The target is a bacterial DUF2993 domain-containing protein.

Target sequence: MSTHAVPIETCDIRLTGLVLPMGLRVESVTVTGQSLTAMDASPWIRMTDPAELVVTVDVEDIAEFLEKKGPGGLSRFRIETEDGILRVHAVKRILFEVKAVALCRLRIVEGREIHVDLQSVEVAGGASITELVRSQIGEINPLLDVAQLGLPLDMKLLSATPEGGKVVVRGQATAP

Starting minibinder: MKDLLLKLRDELLSLYDRTPDEIEISVKLPGGERIKVTEVIVGNKVTFIFETDDGTEEIEIVLN

Predicted starting complex, target first:
């Protein structure tokens, strides 16, 4: 069997403005690799070392995603970042407006999924609103599944960090 | 190399039912040559921008 191989010293791939099948908009996905070999047959690429994966999601896009979902009758989502925490503001519309602020951390599950973990809820609604928020987070998770990025690579997520008005996800990519 | 970069784009897109706003692929070859391909999609127009050590070429294709 004869295979044509092309050596590549460095390769940088960037996708911008990607909307996942679930509806979440990803600002960018970057893959940075070194010492690769491109093949004219499957597997289409060989790698000596894992490539660096970086996924960036603007919290405004997360808020917009949540607004469309309308979980538990919550609306008017606004999200801020604070030292690894997402501060998620929303209102519940009943006879009057009840405001809630959920403090959330992000957790990587099996190197593949990003889950939202509720830390606390700041609201005048007490336990019933807290349980509503917890239930709705369960329905939303996973926030992101690495398989939805659509790269022809095996990917492993290592961290997901709220910072600077964004969620910065870092990981590794290898040839399948 | 142009064919290789387009193949990489095709492989990336084969897994989506949607196209990102922009795809950028940059490579450096062992001989020192650098190639950058940018694909920008706006409506029914696709613009390819090829950047090499010799210069930049832009190709626009209108999709039917």
């Amino acid at each position: 069997m004869s295979t044509h191989a092309v050596p590549i010293e460095t390769c940088d791939i960037r996708l911008t403005g990607l909307v996942l099948p679930m509806g979440l908009r990803v600002e960018s996905v970057t893959v940075t690799g070194q010492s690769l070999t491109a093949m004219d047959a499957s597997p289409w690429i060989r790698m000596t070392d894992p490539a660096e994966l970086v996924v960036t999601v603007d919290v405004e896009d997360i808020a917009e995603f949540l607004e469309k979902k309308g979980p538990g009758g919550l609306s008017r989502f606004r999200i801020e970042t604070e030292d690894g925490i997402l501060r998620v503001h929303a209102v519940k519309r009943i006879l009057f407006e009840v405001k809630a602020v959920a403090l959330c951390r992000l957790r990587i599950v099996e190197g593949r999924e990003i889950h939202v973990d509720l830390q606390s809820v700041e609201v005048a609604g007490g336990a019933s609103i807290t349980e509503l928020v917890r239930s709705q987070i369960g329905e939303i998770n996973p926030l992101l599944d690495v398989a939805q990025l659509g790269l022809p690579l095996d990917m492993k997520l290592l961290s997901a960090t709220p910072e600077g008005g964004k969620v910065v996800v870092r990981g590794q990519a290898t040839a399948p | 190399m142009k064919d290789l970069l387009l193949k990489l784009r095709d492989e990336l897109l084969s897994l989506y039912d949607r196209t990102p706003d922009e795809i950028e692929i940059s490579v450096k070859l062992p001989g020192g040559e650098r190639i950058k391909v940018t694909e920008v999609i706006v409506g029914n127009k696709v613009t390819f921008i090829f950047e090499t050590d010799d210069g930049t070429e832009e190709i626009e294709i209108v999709l039917n």

All structures and changes in binding described here come from a computational model that scores predicted interfaces, and none is measured.

## Design 1: L4E/S26H/K28Y

The binder's helical Leu4 rests on target Ala38, while its strand residues Ser26 and Lys28 form backbone hydrogen bonds with target Asp12, Glu9 and Thr10. Predicted binding is far weaker than for the starting design, which remains the reference. No reliable pose emerges. Placing a charge against a nonpolar surface may be costly, though the three changes cannot be separated.

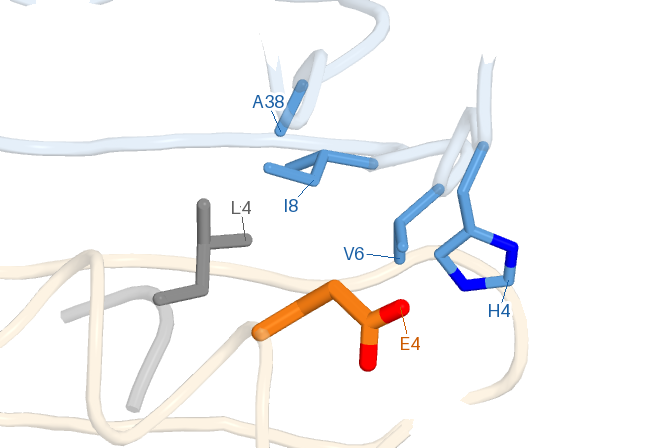
L4E laid onto the earlier pose near target Val6, Ile8 and Ala38, with the old side chain gray, the new one orange and target residues blue. Throughout, dashed lines are the polar contacts of just the one model drawn; some don't hold up in repeat predictions, and the text doesn't count them.

## Design 2: Y16N/D21K/E24V

Binder Tyr16 lies against target Leu18, Leu149 and Gly150. Binder Asp21 forms a salt bridge with target Arg25, and binder Glu24 pairs with target Arg14 through the backbone. The design ranks about level with the reference and is not kept. The aromatic packing and salt bridge disappear, but all three positions retain hydrogen bonds to the target backbone, which may explain the tolerance.

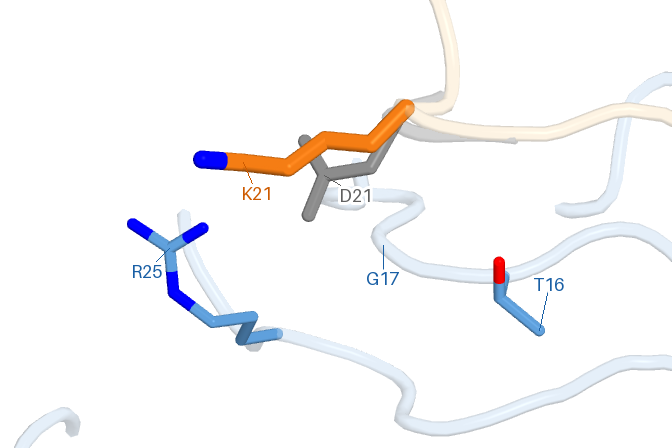
D21K beside target Thr16, Gly17 and Arg25.

## Design 3: E22K/S26K

Binder Glu22 and Ser26 pair through their backbones with target Thr16 and Asp12. Predicted binding is essentially unchanged, and the reference stands. Both pairings survive, and the new Lys26 also leans on Asp12. Main-chain bonds can form with many side chains, probably why even a charge reversal is accepted.

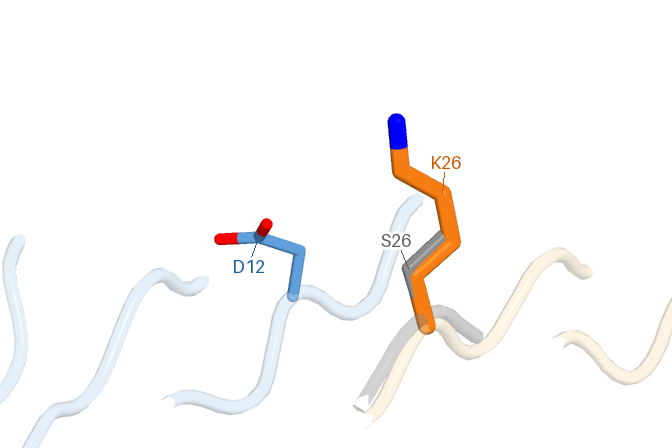
S26K beside target Asp12.

## Design 4: Y16S/E22N

These changes remove the binder's Tyr16 ring from target Leu18 and Leu149, and replace its Glu22 opposite target Thr16. The design is inferior by the score, with no dependable pose. Lost ring packing is an incomplete explanation, since design 2 tolerates it; asparagine's modest preference for strands may contribute.

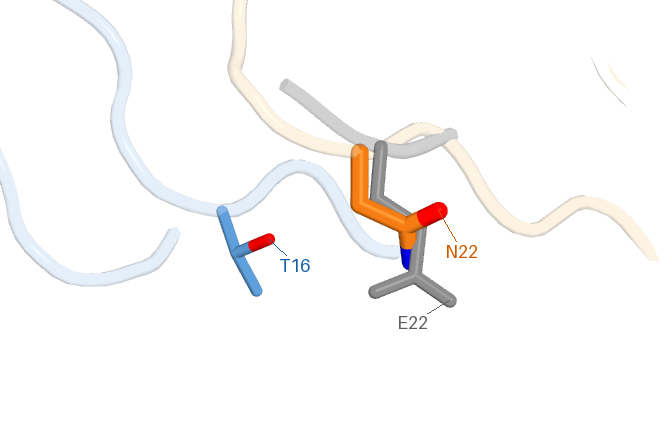
E22N beside target Thr16.

## Design 5: L8V/L29Y/P30R

Binder Leu8 contacts target Trp44, binder Leu29 only grazes target Pro7 to Glu9, and binder Pro30 sits on target Pro7. This is expected to be a weaker binder. Tyr29 reaches target Val6 and Ile8, but Val8 and Arg30 largely lose their partners. The new contacts apparently do not make up for the old.

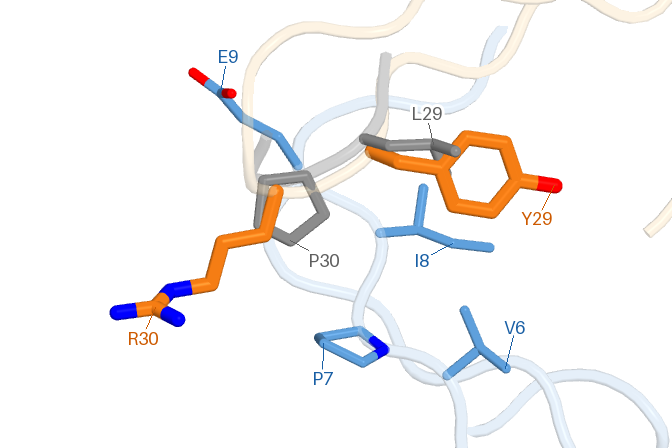
L29Y/P30R with target Val6, Pro7, Ile8 and Glu9.

## Design 6: E11D/L15R

On the binder helix, Glu11 just brushes target Pro152 and Leu15 lies on target Gly150 and Leu151. Predicted binding is stronger, and this becomes the reference. Asp11 now meets target Trp44, as does binder Lys7, while Arg15 lies on Pro152 and binder Met1 gains target Ile8. The spread of new contacts suggests that the helix seats more fully.

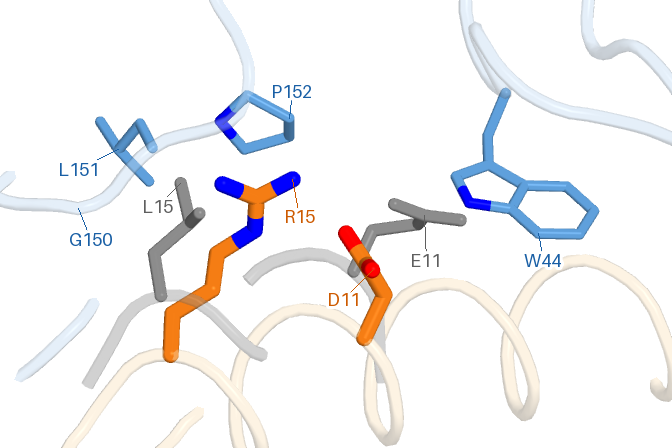
E11D/L15R with target Trp44, Gly150, Leu151 and Pro152.

## Design 7: R15L/V27I

Binder Arg15, resting on target Pro152, reverts to leucine, and binder Val27, against target Ile8 and Cys11, grows by a carbon. The design ranks worse. Both new side chains keep those partners, but binder Met1 leaves Ile8 and binder Tyr16 loses its hydrogen bond to target Leu149. Either change could be shifting the helix.

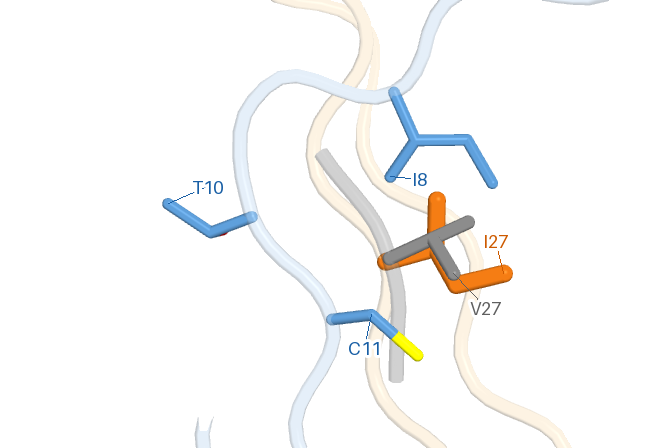
V27I with target Ile8, Thr10 and Cys11.

## Design 8: R15N/Y16W/D21Q

The binder's Arg15 contacts target Pro152, its Tyr16 fits among target Leu15, Leu18, Leu149 and Gly150, and its Asp21 bridges to target Arg25. The result is far inferior by the score, and the model cannot place it with confidence. Tryptophan may crowd the site, or asparagine may be too short to stand in for arginine.

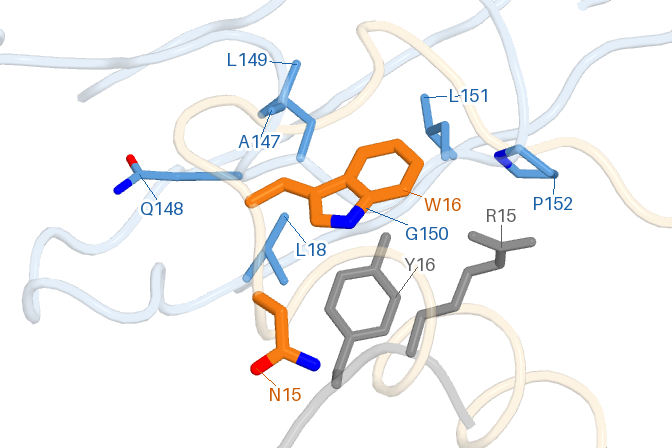
R15N/Y16W laid onto the earlier pose near target Leu18 and Ala147 to Pro152.

## Design 9: E22L/I25V

In the binder strand, Glu22 pairs with target Thr16 and Ile25 contacts target Ile13. Predicted binding is weaker. Leu22 adds packing on Thr16 and Val25 still reaches Ile13, but binder Leu8 comes off target Trp44. The smaller valine may fill the hydrophobic interface less well.

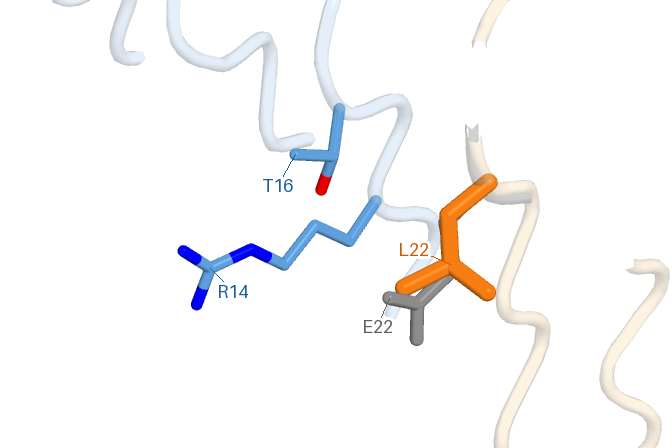
E22L beside target Arg14 and Thr16.

## Design 10: I25L/P30A

Binder Ile25 sits against target Ile13, and binder Pro30 against target Pro7 and Ile8. The model expects a weaker binder. Leu25 keeps its partner, while Ala30 gains a backbone bond to Pro7 but loses Ile8. Together with design 9, this hints that position 25 prefers isoleucine's exact shape, although neither change is tested alone.

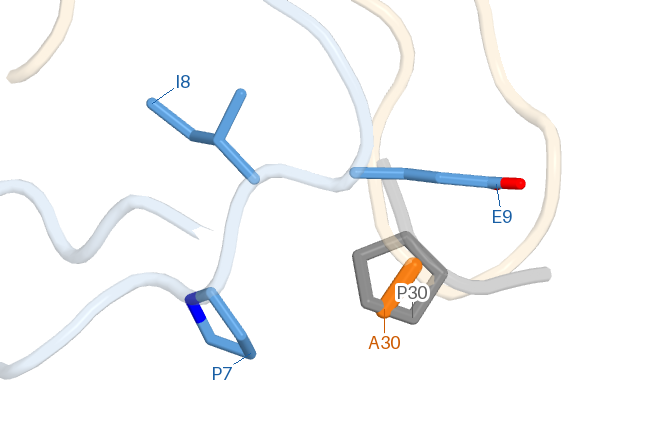
P30A with target Pro7, Ile8 and Glu9.

## Design 11: P20I/P30N

Binder Pro20 only skims target Thr16 to Leu18 in this reference, while binder Pro30 contacts target Pro7 and Ile8. The score shows no real difference, so neither change is kept. Ile20 settles on target Leu15 and Leu18, and Asn30 bonds to the backbone of target Glu9. Losses elsewhere, including binder Asp11 on target Trp44, may cancel these gains.

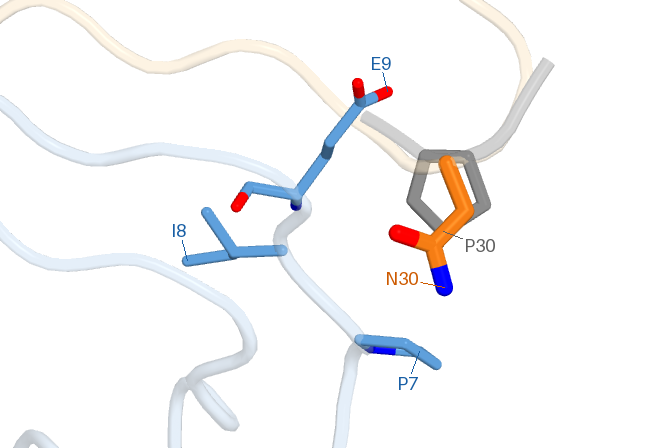
P30N with target Pro7, Ile8 and Glu9.

## Design 12: L4W/T19K

Binder Leu4 now lies on target Met39 and Asp40, and binder Thr19 has no lasting contact. Predicted binding is much stronger, making this the new reference. Trp4 nestles among target Ile8, Ala38, Trp44 and Ile45, and hydrogen-bonds to the backbone of Met39 and Trp44. Lys19 scarcely reaches target Gly17, so the likelier cause is the indole, which offers both a broad nonpolar face and a hydrogen-bond donor.

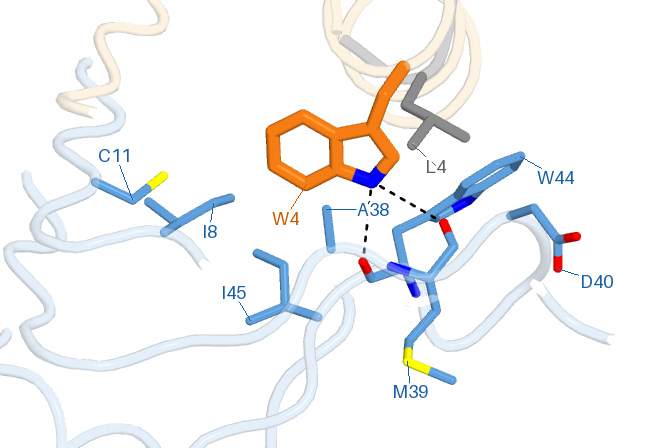
L4W among target Ile8, Cys11, Ala38, Met39, Asp40, Trp44 and Ile45.

## Design 13: D11E/D21E/E24D

Each change keeps the charge and alters the length. Binder Asp11 hydrogen-bonds to target Trp44, binder Asp21 bridges to target Arg25, and binder Glu24 pairs with target Arg14. The design ranks far worse. Those interactions all persist, yet binder Trp4 and Leu8 no longer pack against Trp44. The longer Glu11 may hold that ring away from its hydrophobic partners.

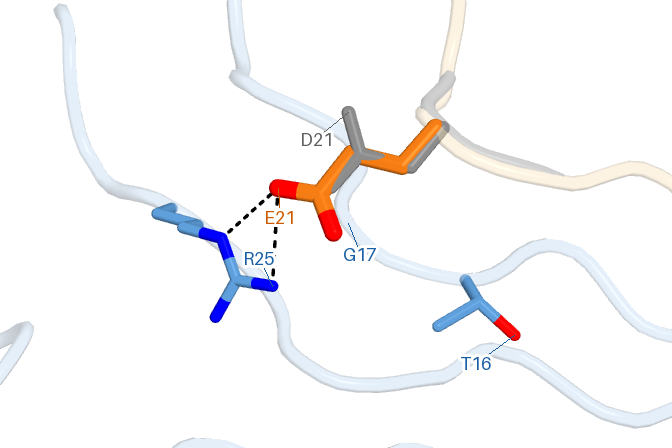
D21E with target Thr16, Gly17 and Arg25.

## Design 14: L6E/L12I/T52D

Binder Leu12 touches target Pro152, whereas binder Leu6 and Thr52 make no consistent target contact. The design is superior by the score and takes over as the reference. Ile12 keeps Pro152 and adds target Ile13, plausibly a closer fit. Glu6 and Asp52 stay clear of the target, though they could act indirectly.

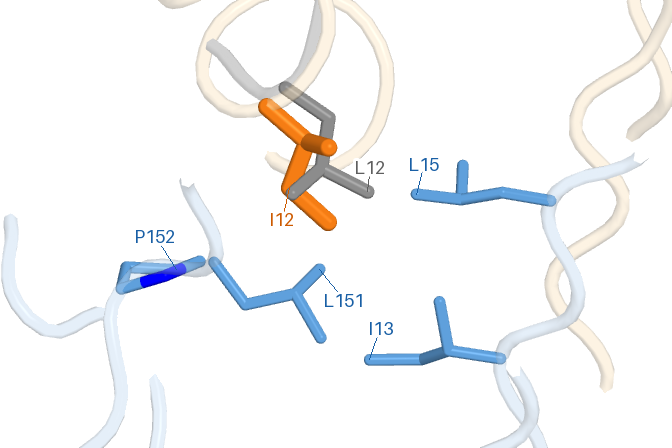
L12I with target Ile13, Leu15, Leu151 and Pro152.

## Design 15: Y16N/P20A/D21K

The binder's Tyr16 and Pro20 share target Leu18, and its Asp21 bridges to target Arg25. Predicted binding is weaker. Asn16 and Ala20 still reach Leu18, but the ring's wider packing and the salt bridge are gone. Since Y16N and D21K are tolerated in design 2, suspicion falls on P20A or on the altered background.

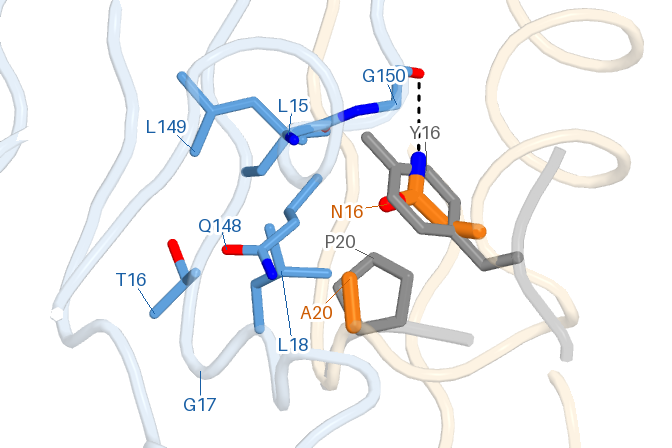
Y16N/P20A near target Leu15 to Leu18 and Gln148 to Gly150.

## Design 16: K2R/P20A

Binder Lys2 makes no regular target contact, and binder Pro20 rests on target Leu18. This design ranks worse. Ala20 keeps Leu18, but binder Met1 loses target Val6 and Ile8, and binder Trp4 its bond to target Met39. Design 15 shows similar distant losses, suggesting that alanine supports the loop, and hence the helix position, less well than proline.

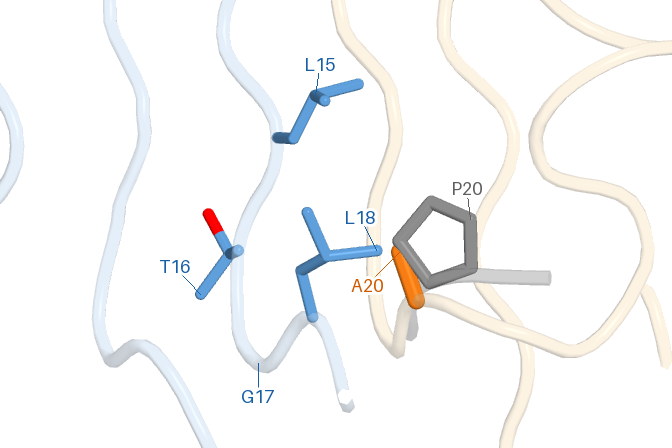
P20A beside target Leu15, Thr16, Gly17 and Leu18.

## Design 17: M1L/D11P/P20R

Binder Met1 covers target Val6 and Ile8, binder Asp11 bonds to target Trp44, and binder Pro20 contacts target Leu18. A much weaker binder is predicted. Arg20 retains Leu18, but Leu1 makes only glancing contact, and Pro11 and binder Trp4 no longer pack against Trp44. Proline lacks the amide hydrogen a helix needs and probably distorts this one.

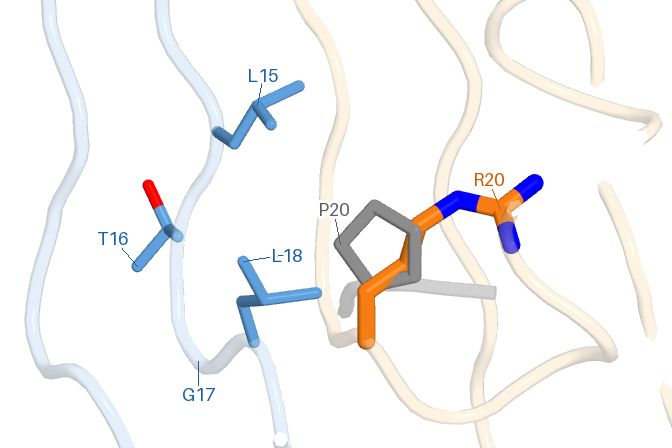
P20R beside target Leu15, Thr16, Gly17 and Leu18.

## Design 18: M1L/I23V

Binder Met1 lies across target Val6 and Ile8, and binder Ile23 against target Leu15. The outcome is inferior by the score. Val23 keeps its partner with less bulk, while Leu1 hardly reaches Val6. Both replacements likely leave nonpolar surface less well covered.

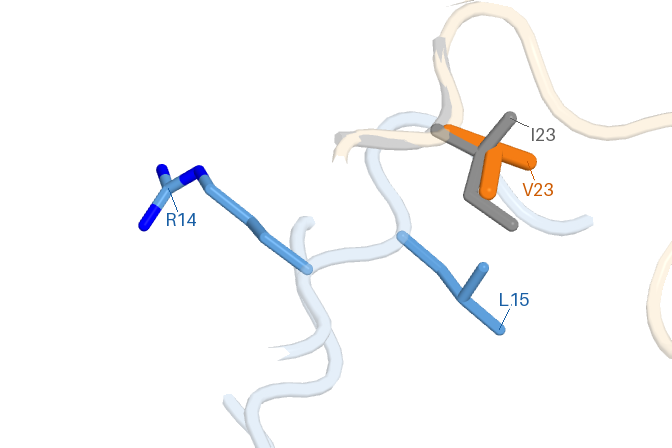
I23V beside target Arg14 and Leu15.

## What the predictions favor

Design 14 is the best overall and ranks far better than the start, carrying L4W/L6E/E11D/L12I/L15R/T19K/T52D.

Final sequence: MKDWLEKLRDDILSRYDRKPDEIEISVKLPGGERIKVTEVIVGNKVTFIFEDDDGTEEIEIVLN

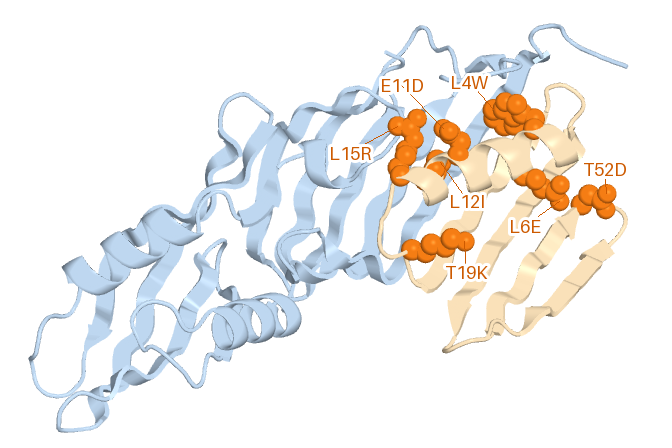
The final complex, with the target pale blue, the binder pale orange and side chains that differ from the start as orange spheres.

The predictions favor a binder that pairs a strand with the target and lays a helix alongside it. Binder residues 21 to 28 bond to the target backbone from Glu9 to Gly17. Side chains at binder positions 22, 24 and 26 accept some substitutions, whereas Ile23, Ile25 and Val27 appear to need their particular hydrophobic shapes.

On the helix, the model favors tryptophan at position 4, with Leu8 and a short acid at 11 holding target Trp44. Binder Ile12 and the long Arg15 cover target Pro152, and Met1 reaches target Val6 and Ile8. In the binder loop, Tyr16 and Pro20 meet target Leu18; Tyr16 and the Asp21 salt bridge are retained but do not appear indispensable.

Changes to avoid, judging from designs that each combine several, are a charge at binder position 4, proline within the helix, alanine at 20, smaller hydrophobic side chains in the strand, and anything that loosens the packing around target Trp44.